# Reading a nanobody interface with a hemerythrin-like protein

The target, a hemerythrin-like metal-binding protein from Thiocapsa: MTQFVEWSAALSVGIDEIDAQHQALIDLINEVQDAVVGGVARERQLDALGRLAEYTKIHFAVEESLMRIFGYPDYERHKMQHEGLVRNMLEVQRRLALEQEAPIDEGLMRHLKHWLLDHILQSDQDYSRFFLAAGALSRHQKPSWSTRMWDHLYFCGSKCWS

The starting nanobody: EVQLVESGGGVVQPGGSLRLSCAASGFSYPPSIMNWYRQAAGIERELIASIGFWDTTAFVDSVKGRFTISRDNSENTMYLQMNSLRAEDTGLYYCTASEFDDDDDGDPTRTQYWGQGTLVTVSS

Here is the predicted structure of the unmutated complex.
Amino acid sequence: MTQFVEWSAALSVGIDEIDAQHQALIDLINEVQDAVVGGVARERQLDALGRLAEYTKIHFAVEESLMRIFGYPDYERHKMQHEGLVRNMLEVQRRLALEQEAPIDEGLMRHLKHWLLDHILQSDQDYSRFFLAAGALSRHQKPSWSTRMWDHLYFCGSKCWS
Amino acid sequence: EVQLVESGGGVVQPGGSLRLSCAASGFSYPPSIMNWYRQAAGIERELIASIGFWDTTAFVDSVKGRFTISRDNSENTMYLQMNSLRAEDTGLYYCTASEFDDDDDGDPTRTQYWGQGTLVTVSS
Repeated sequence: MTQFVEWSAALSVGIDEIDAQHQALIDLINEVQDAVVGGVARERQLDALGRLAEYTKIHFAVEESLMRIFGYPDYERHKMQHEGLVRNMLEVQRRLALEQEAPIDEGLMRHLKHWLLDHILQSDQDYSRFFLAAGALSRHQKPSWSTRMWDHLYFCGSKCWS
Repeated sequence: EVQLVESGGGVVQPGGSLRLSCAASGFSYPPSIMNWYRQAAGIERELIASIGFWDTTAFVDSVKGRFTISRDNSENTMYLQMNSLRAEDTGLYYCTASEFDDDDDGDPTRTQYWGQGTLVTVSS
């Protein structure tokens, strides 16, 4: 019925490829919520959380690569925020792995939701406005550089960007 | 009413230490992320430290190893321990946190709240 997080135009940053990744993150957090509410086995709930965590890392690597390529002046602050979010996700996974009886509860899901919304509504809006104002990503939905960046990151992984 | 109140600023010699506090009130639930910003005279505010609900931290390079951050979720209070202070640490220190309107009335929104700031002066 109503999704835990619903995509809306207010979440758009104006860059089709980044919006598609944000929609994928939303789909993944909704999968975690659906698994929890549906009472599926804990291992499946943790698998869904793991897929969210892995996609988050990939998404951040893409954003950081774009920021570096186009010279976003506030790159170091944005990277700091990404590192904090990734550390938070890994800590959640670590605690749930060590505490076999610790549930994925409503409070945890609310924090994950607000963490995602904070990322989309604040951090990504700032760098996206920079790219659009510079004309780097104007006009069309999927510029060829974004496709090349996705292919490079996918085939090489985030570690190729030290 | 949501409020953030910083305290603990003051005058200290280079190499000294200060501990800042940020008391949060009026939030419906503890903020997922709380941040410290610093503003030197004539410069824009800069984010220097963040802490998540589960005590995960991040810092800008200029303060790594010198500053630590903690929070008490039961008292909704955040702390910044500043050691090995330098003249360039002088400035007005602000804490921030956000509230989200993400219920069923439409588009989600984020409201960021700021404290009034506490002054830190590092001088001989």

The site is mostly helical. The nanobody's CDR2 lies along the target from Met80 to Arg95 and reaches His111, which CDR1 also touches. CDR3 covers target Lys113 to Gln122, along with Ser8, Ala10 and Leu11. Numbering is sequential along each chain and follows no antibody scheme.

All structures and binding effects here are computed, not measured. Each step tests a substitution against the working design, the best so far.

## CDR3 and the His111 patch

Problem: Binder Phe100 rests against target His114, Leu117 and Asp118. What does F100L do?

Solution: It is computed to be unfavorable, and Phe100 stays. The variant cannot be placed reliably, so its contacts are unknown. Leucine is hydrophobic too, but probably covers this surface less well than a broad ring.

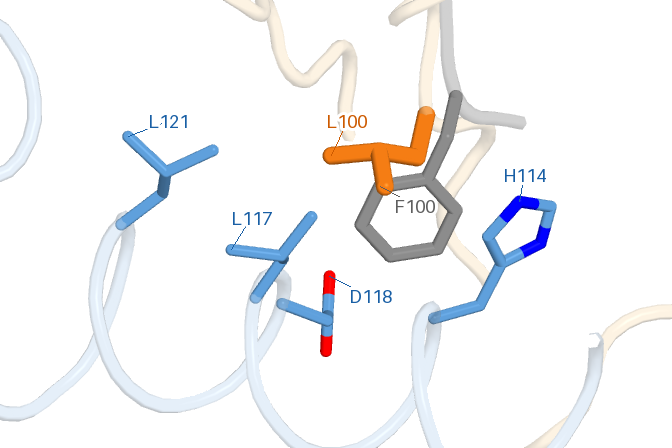
F100L is shown with the old side chain in gray, the new in orange, and target His114, Leu117, Asp118 and Leu121 in blue. Each close-up shows one of several predicted models, with close polar atoms joined by dashes; some don't hold up in repeat predictions, and the text doesn't count them.

Problem: Binder Arg110 forms a salt bridge with target Asp118, hydrogen-bonds to Gln122 and leans on Leu121. How does R110W fare?

Solution: The substitution is predicted to be harmful and is dropped. Tryptophan hydrogen-bonds to Asp118 and touches Gln122, but the salt bridge and Leu121 contact disappear, as do some contacts elsewhere. Losing the charge pair is a likely cause.

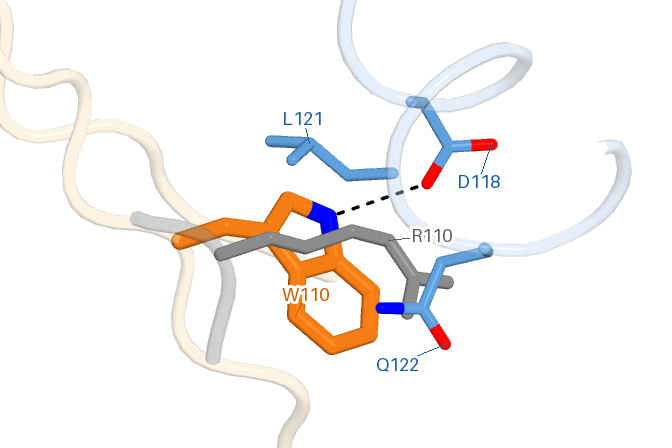
R110W appears beside target Asp118, Leu121 and Gln122.

Problem: Binder Phe53, in CDR2, lies against target His111. What follows from F53D?

Solution: This is computed to be strongly unfavorable, so Phe53 remains. No dependable binding arrangement emerges. A carboxylate may be costly to strip of water so near the target's hydrophobic side chains.

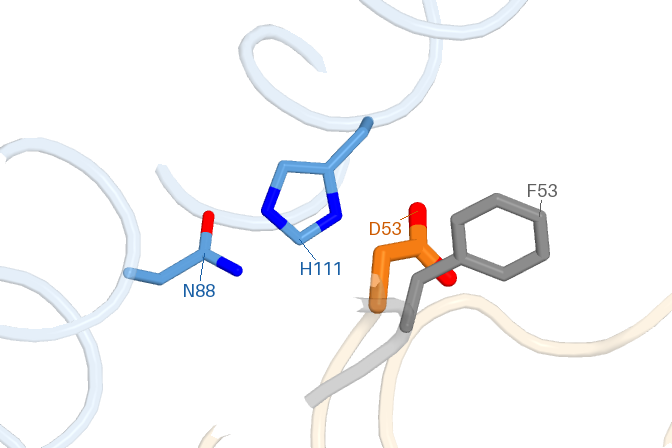
F53D is drawn with target Asn88 and His111.

Problem: Binder Asp107 hydrogen-bonds to target Ser8 and touches Ala10. What happens with D107L?

Solution: It is predicted to be harmless but no improvement, and Asp107 stays. Leucine meets target Leu11 instead, while contacts around CDR2 shift. Hydrophobic packing may offset the lost hydrogen bond.

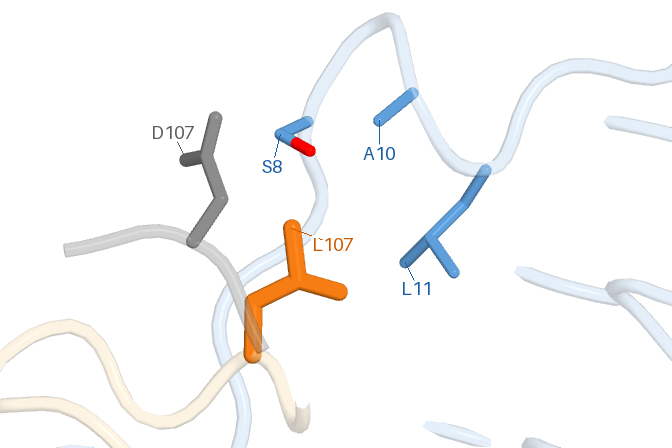
D107L is shown near target Ser8, Ala10 and Leu11, with the old binder laid onto the new pose.

Problem: Return to binder Phe100, against target His114, Leu117 and Asp118. What about F100H?

Solution: Histidine is predicted to be very harmful and is set aside. The complex is too uncertain to read contacts from. Taken with the leucine result, this suggests that the position needs both size and hydrophobicity, which a smaller, polar ring cannot supply.

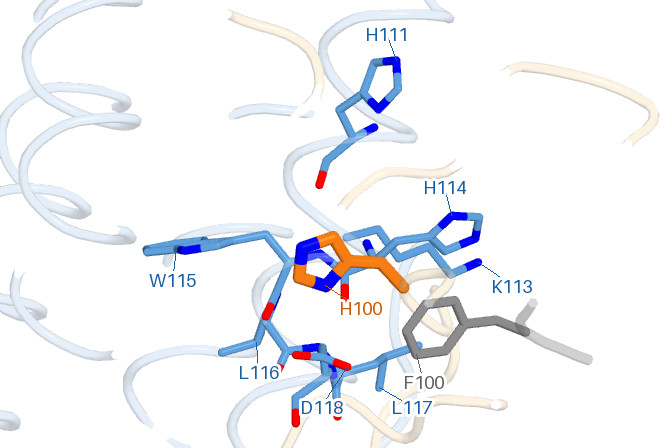
F100H is overlaid on the earlier pose, alongside target residues including His114, Leu117 and Asp118.

Problem: Binder Phe53 still has its ring on target His111. How does F53T compare?

Solution: The change is computed to be neutral and is not carried forward. Threonine only grazes target Asn88, His111 and Trp115. Elsewhere, binder Trp54 leaves His111, and binder Glu46 gains a possibly compensating salt bridge to target Arg77. Since the ring is dispensable in this design, aspartate's trouble probably lies in its charge.

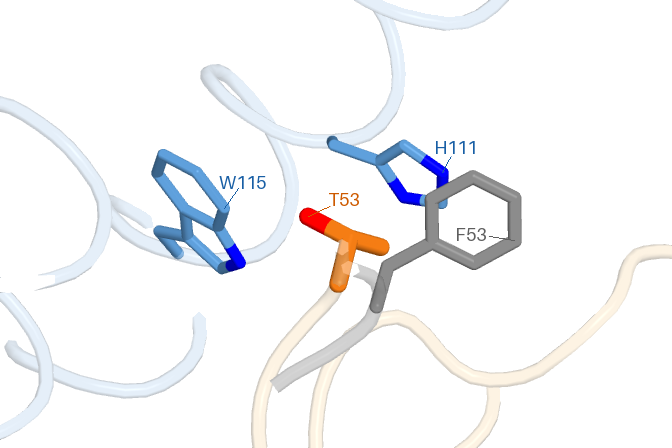
F53T appears with target His111 and Trp115.

Problem: Binder Ser98, in CDR3, only brushes target Asp118. What does S98K bring?

Solution: It is computed to be strongly unfavorable, and serine stays. There is no trustworthy pose to explain why. Lysine may simply lack room, even with an opposite charge nearby.

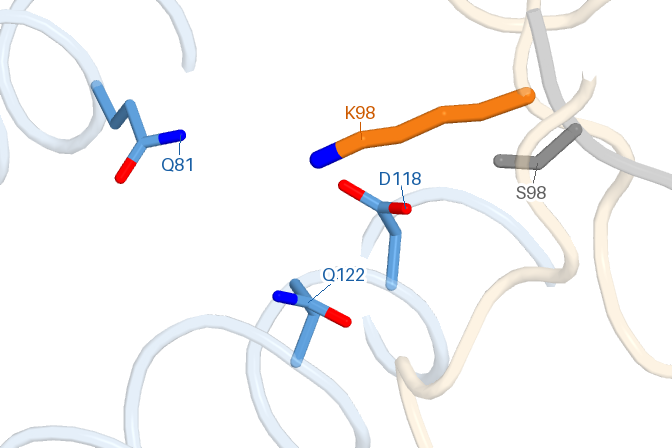
S98K is overlaid on the earlier pose, with target Gln81, Asp118 and Gln122.

## CDR2 along the Met80 helix

Problem: Binder Ala58 sits against target Met80. What is the effect of A58V?

Solution: Valine is computed to be strongly favorable and enters the working design. It keeps Met80 and reaches target Glu83, while binder Ser32 gains contact with target Trp115. Fuller packing against the helix probably outweighs the hydrogen bonds to target Arg95 and Gln122 that this model loses.

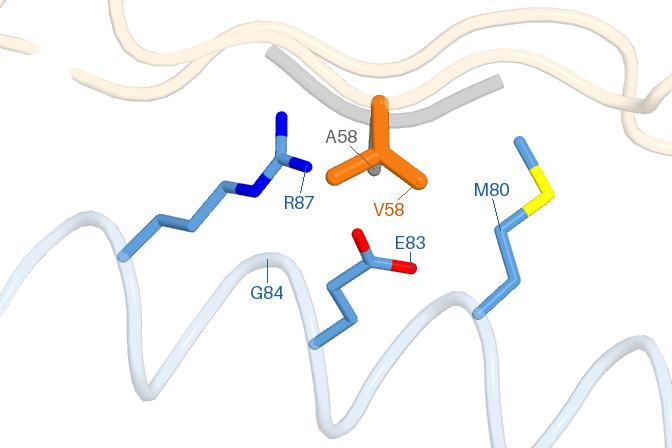
A58V is drawn with target Met80, Glu83, Gly84 and Arg87.

Problem: Binder Thr56 touches target Arg87, Asn88 and Glu91, with a hydrogen bond to Asn88. How does T56V fare?

Solution: It is predicted to be helpful and joins A58V. Valine, nearly the same shape, keeps these neighbors without the hydrogen bond. The hydroxyl may not have repaid the cost of leaving water, and even polar target residues offer carbon atoms to pack against.

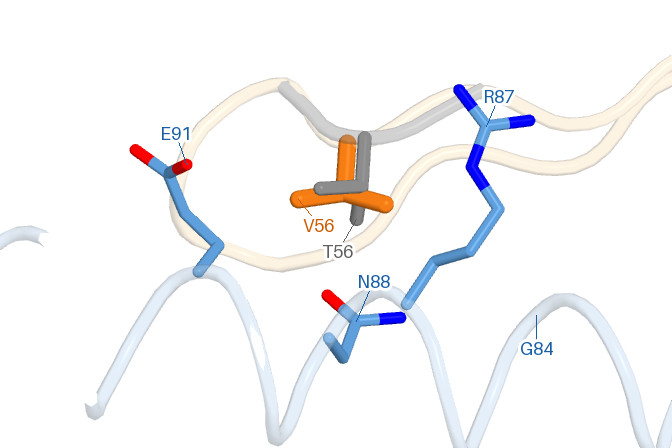
T56V appears among target Gly84, Arg87, Asn88 and Glu91.

Problem: Binder Ser50 scarcely reaches target Met80. What happens with S50W?

Solution: The substitution is computed to be favorable and is kept. Tryptophan spreads over target Gln81, Gly84, Leu85 and Asn88, and binder Phe53 gains packing against target Asn88 and Val92. Glycine has no side chain, so Gly84 probably leaves a hollow that suits the flat indole.

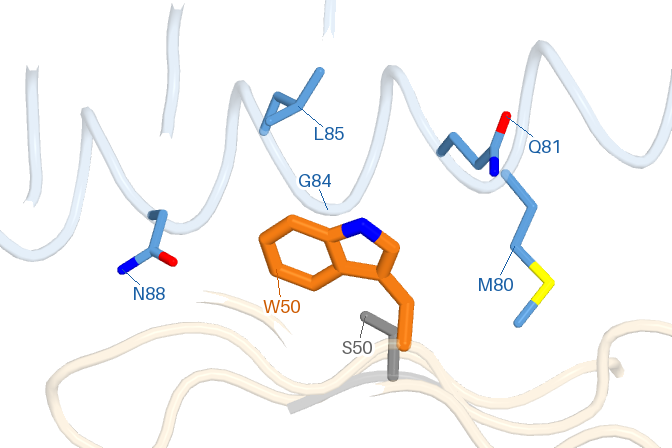
S50W is shown with target Met80, Gln81, Gly84, Leu85 and Asn88.

Problem: Binder Phe59 makes only glancing contact with target Met80. What does F59Y change?

Solution: Tyrosine is predicted to be harmless, with no gain, so Phe59 stays. Contact with Met80 remains marginal, and the added hydroxyl apparently finds no partner on the target.

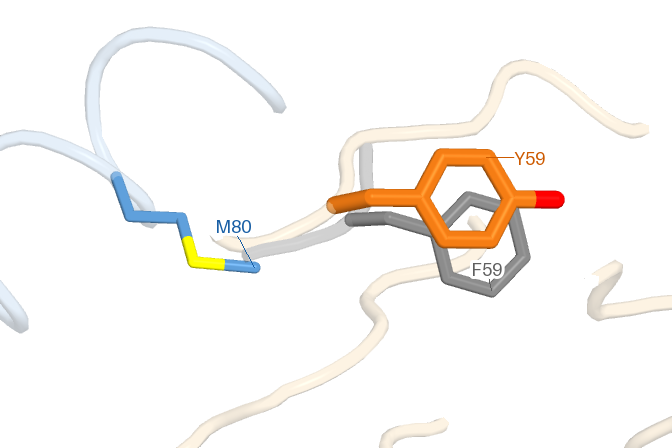
F59Y is drawn beside target Met80.

Problem: Binder Phe53 now nestles among target Asn88, Val92, Leu108, His111 and Trp115, with a backbone hydrogen bond to Asn88. What follows from F53H?

Solution: It is computed to be unfavorable and is dropped. Histidine keeps the backbone bond and His111 but loses the remaining packing, suggesting a poor match to these largely hydrophobic neighbors. Threonine's neutral result comes from an earlier design, where Phe53 has less packing to lose.

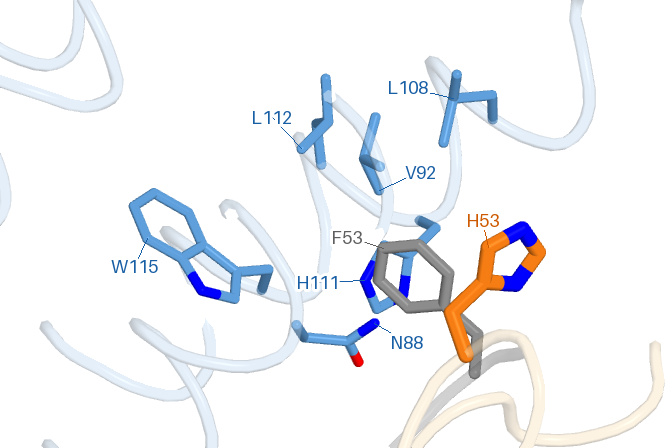
F53H appears with target Asn88, Val92, Leu108, His111, Leu112 and Trp115.

Problem: Binder Val58 now touches target Met80, Glu83 and Arg87. How does V58K compare?

Solution: Lysine is predicted to be very harmful, and valine stays. The variant has no reliable placement. A spot that takes alanine and prefers valine may be too tight for a long charged chain, and Arg87 could counter any attraction to Glu83.

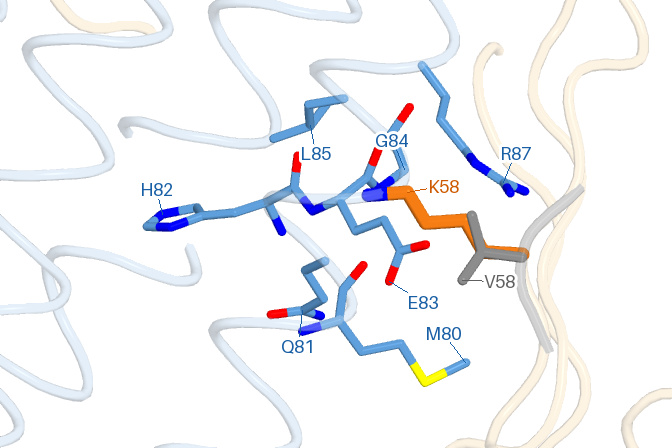
V58K is overlaid on the earlier pose, near target residues including Met80, Glu83 and Arg87.

## The Lys113 and Gly84 surfaces

Problem: Binder Asp102, in CDR3, lies against target Lys113 and forms a salt bridge with it. What does D102F do?

Solution: The exchange is computed to be neutral, and aspartate is retained. Phenylalanine still contacts Lys113, while binder Thr57 loses its backbone hydrogen bond to target Arg87. Packing along lysine's carbon chain may be worth about as much as this salt bridge.

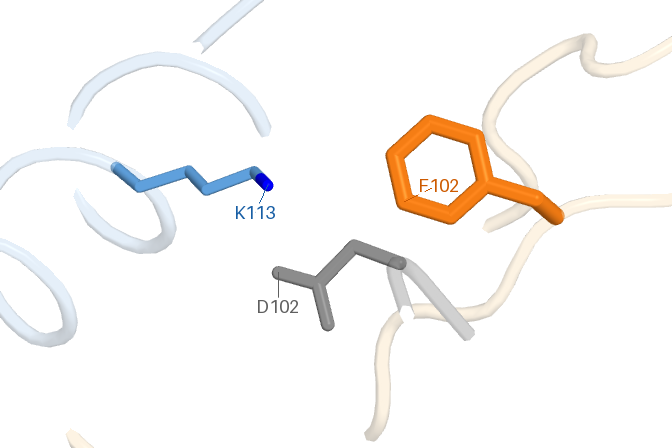
D102F is shown beside target Lys113, with the old binder laid onto the new pose.

Problem: Binder Trp50 covers target Gln81, Gly84, Leu85 and Asn88. What is the effect of W50T?

Solution: It is predicted to be very harmful, so tryptophan remains. Threonine, like serine before it, merely brushes target Met80, and binder Val58 and Val60 also lose contacts. Both small residues seem too short to cover this surface.

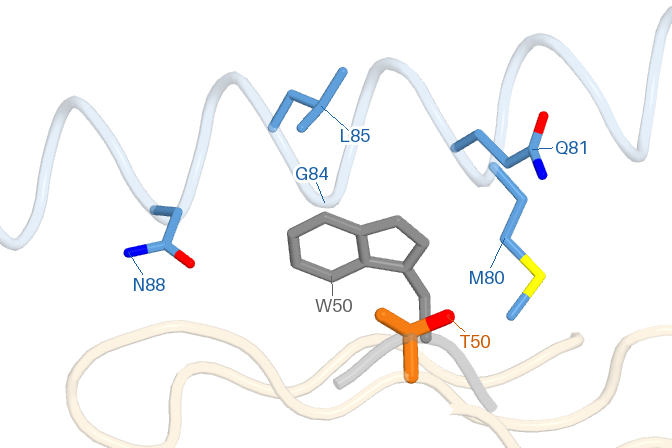
W50T is drawn with target Met80, Gln81, Gly84, Leu85 and Asn88.

## The whole interface

The best design carries A58V+T56V+S50W, a combination computed to be strongly favorable relative to the start.

Its sequence: EVQLVESGGGVVQPGGSLRLSCAASGFSYPPSIMNWYRQAAGIERELIAWIGFWDVTVFVDSVKGRFTISRDNSENTMYLQMNSLRAEDTGLYYCTASEFDDDDDGDPTRTQYWGQGTLVTVSS

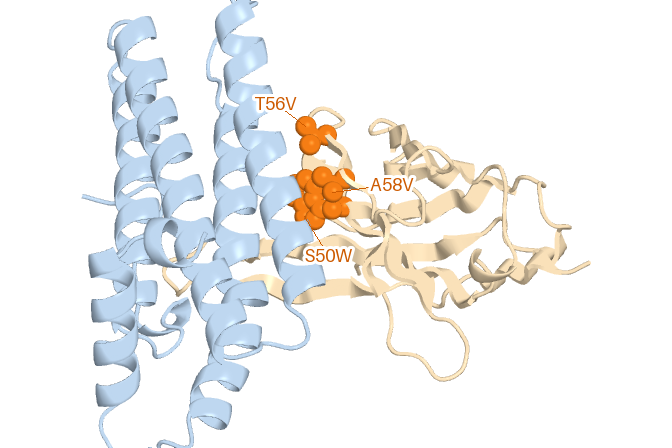
The final complex shows the target in pale blue and the binder in pale orange, with side chains that differ from the start as orange spheres.

The predictions favor hydrophobic CDR2 side chains sized to the target helix: a broad Trp50 over target Gly84, a compact Val56 beside Asn88, and Val58 against Met80 and Glu83. With these in place, they prefer Phe53 to histidine among target Val92, Leu108 and Trp115. In CDR3, they favor the nonpolar ring of Phe100 against target His114 and Leu117, and the positive charge of binder Arg110 opposite target Asp118.

Binder positions 59, 102 and 107 tolerate the substitutions tried. The predictions argue against small residues at binder position 50, aspartate at 53, lysine at 58 or 98, leucine or histidine at 100, and tryptophan at 110.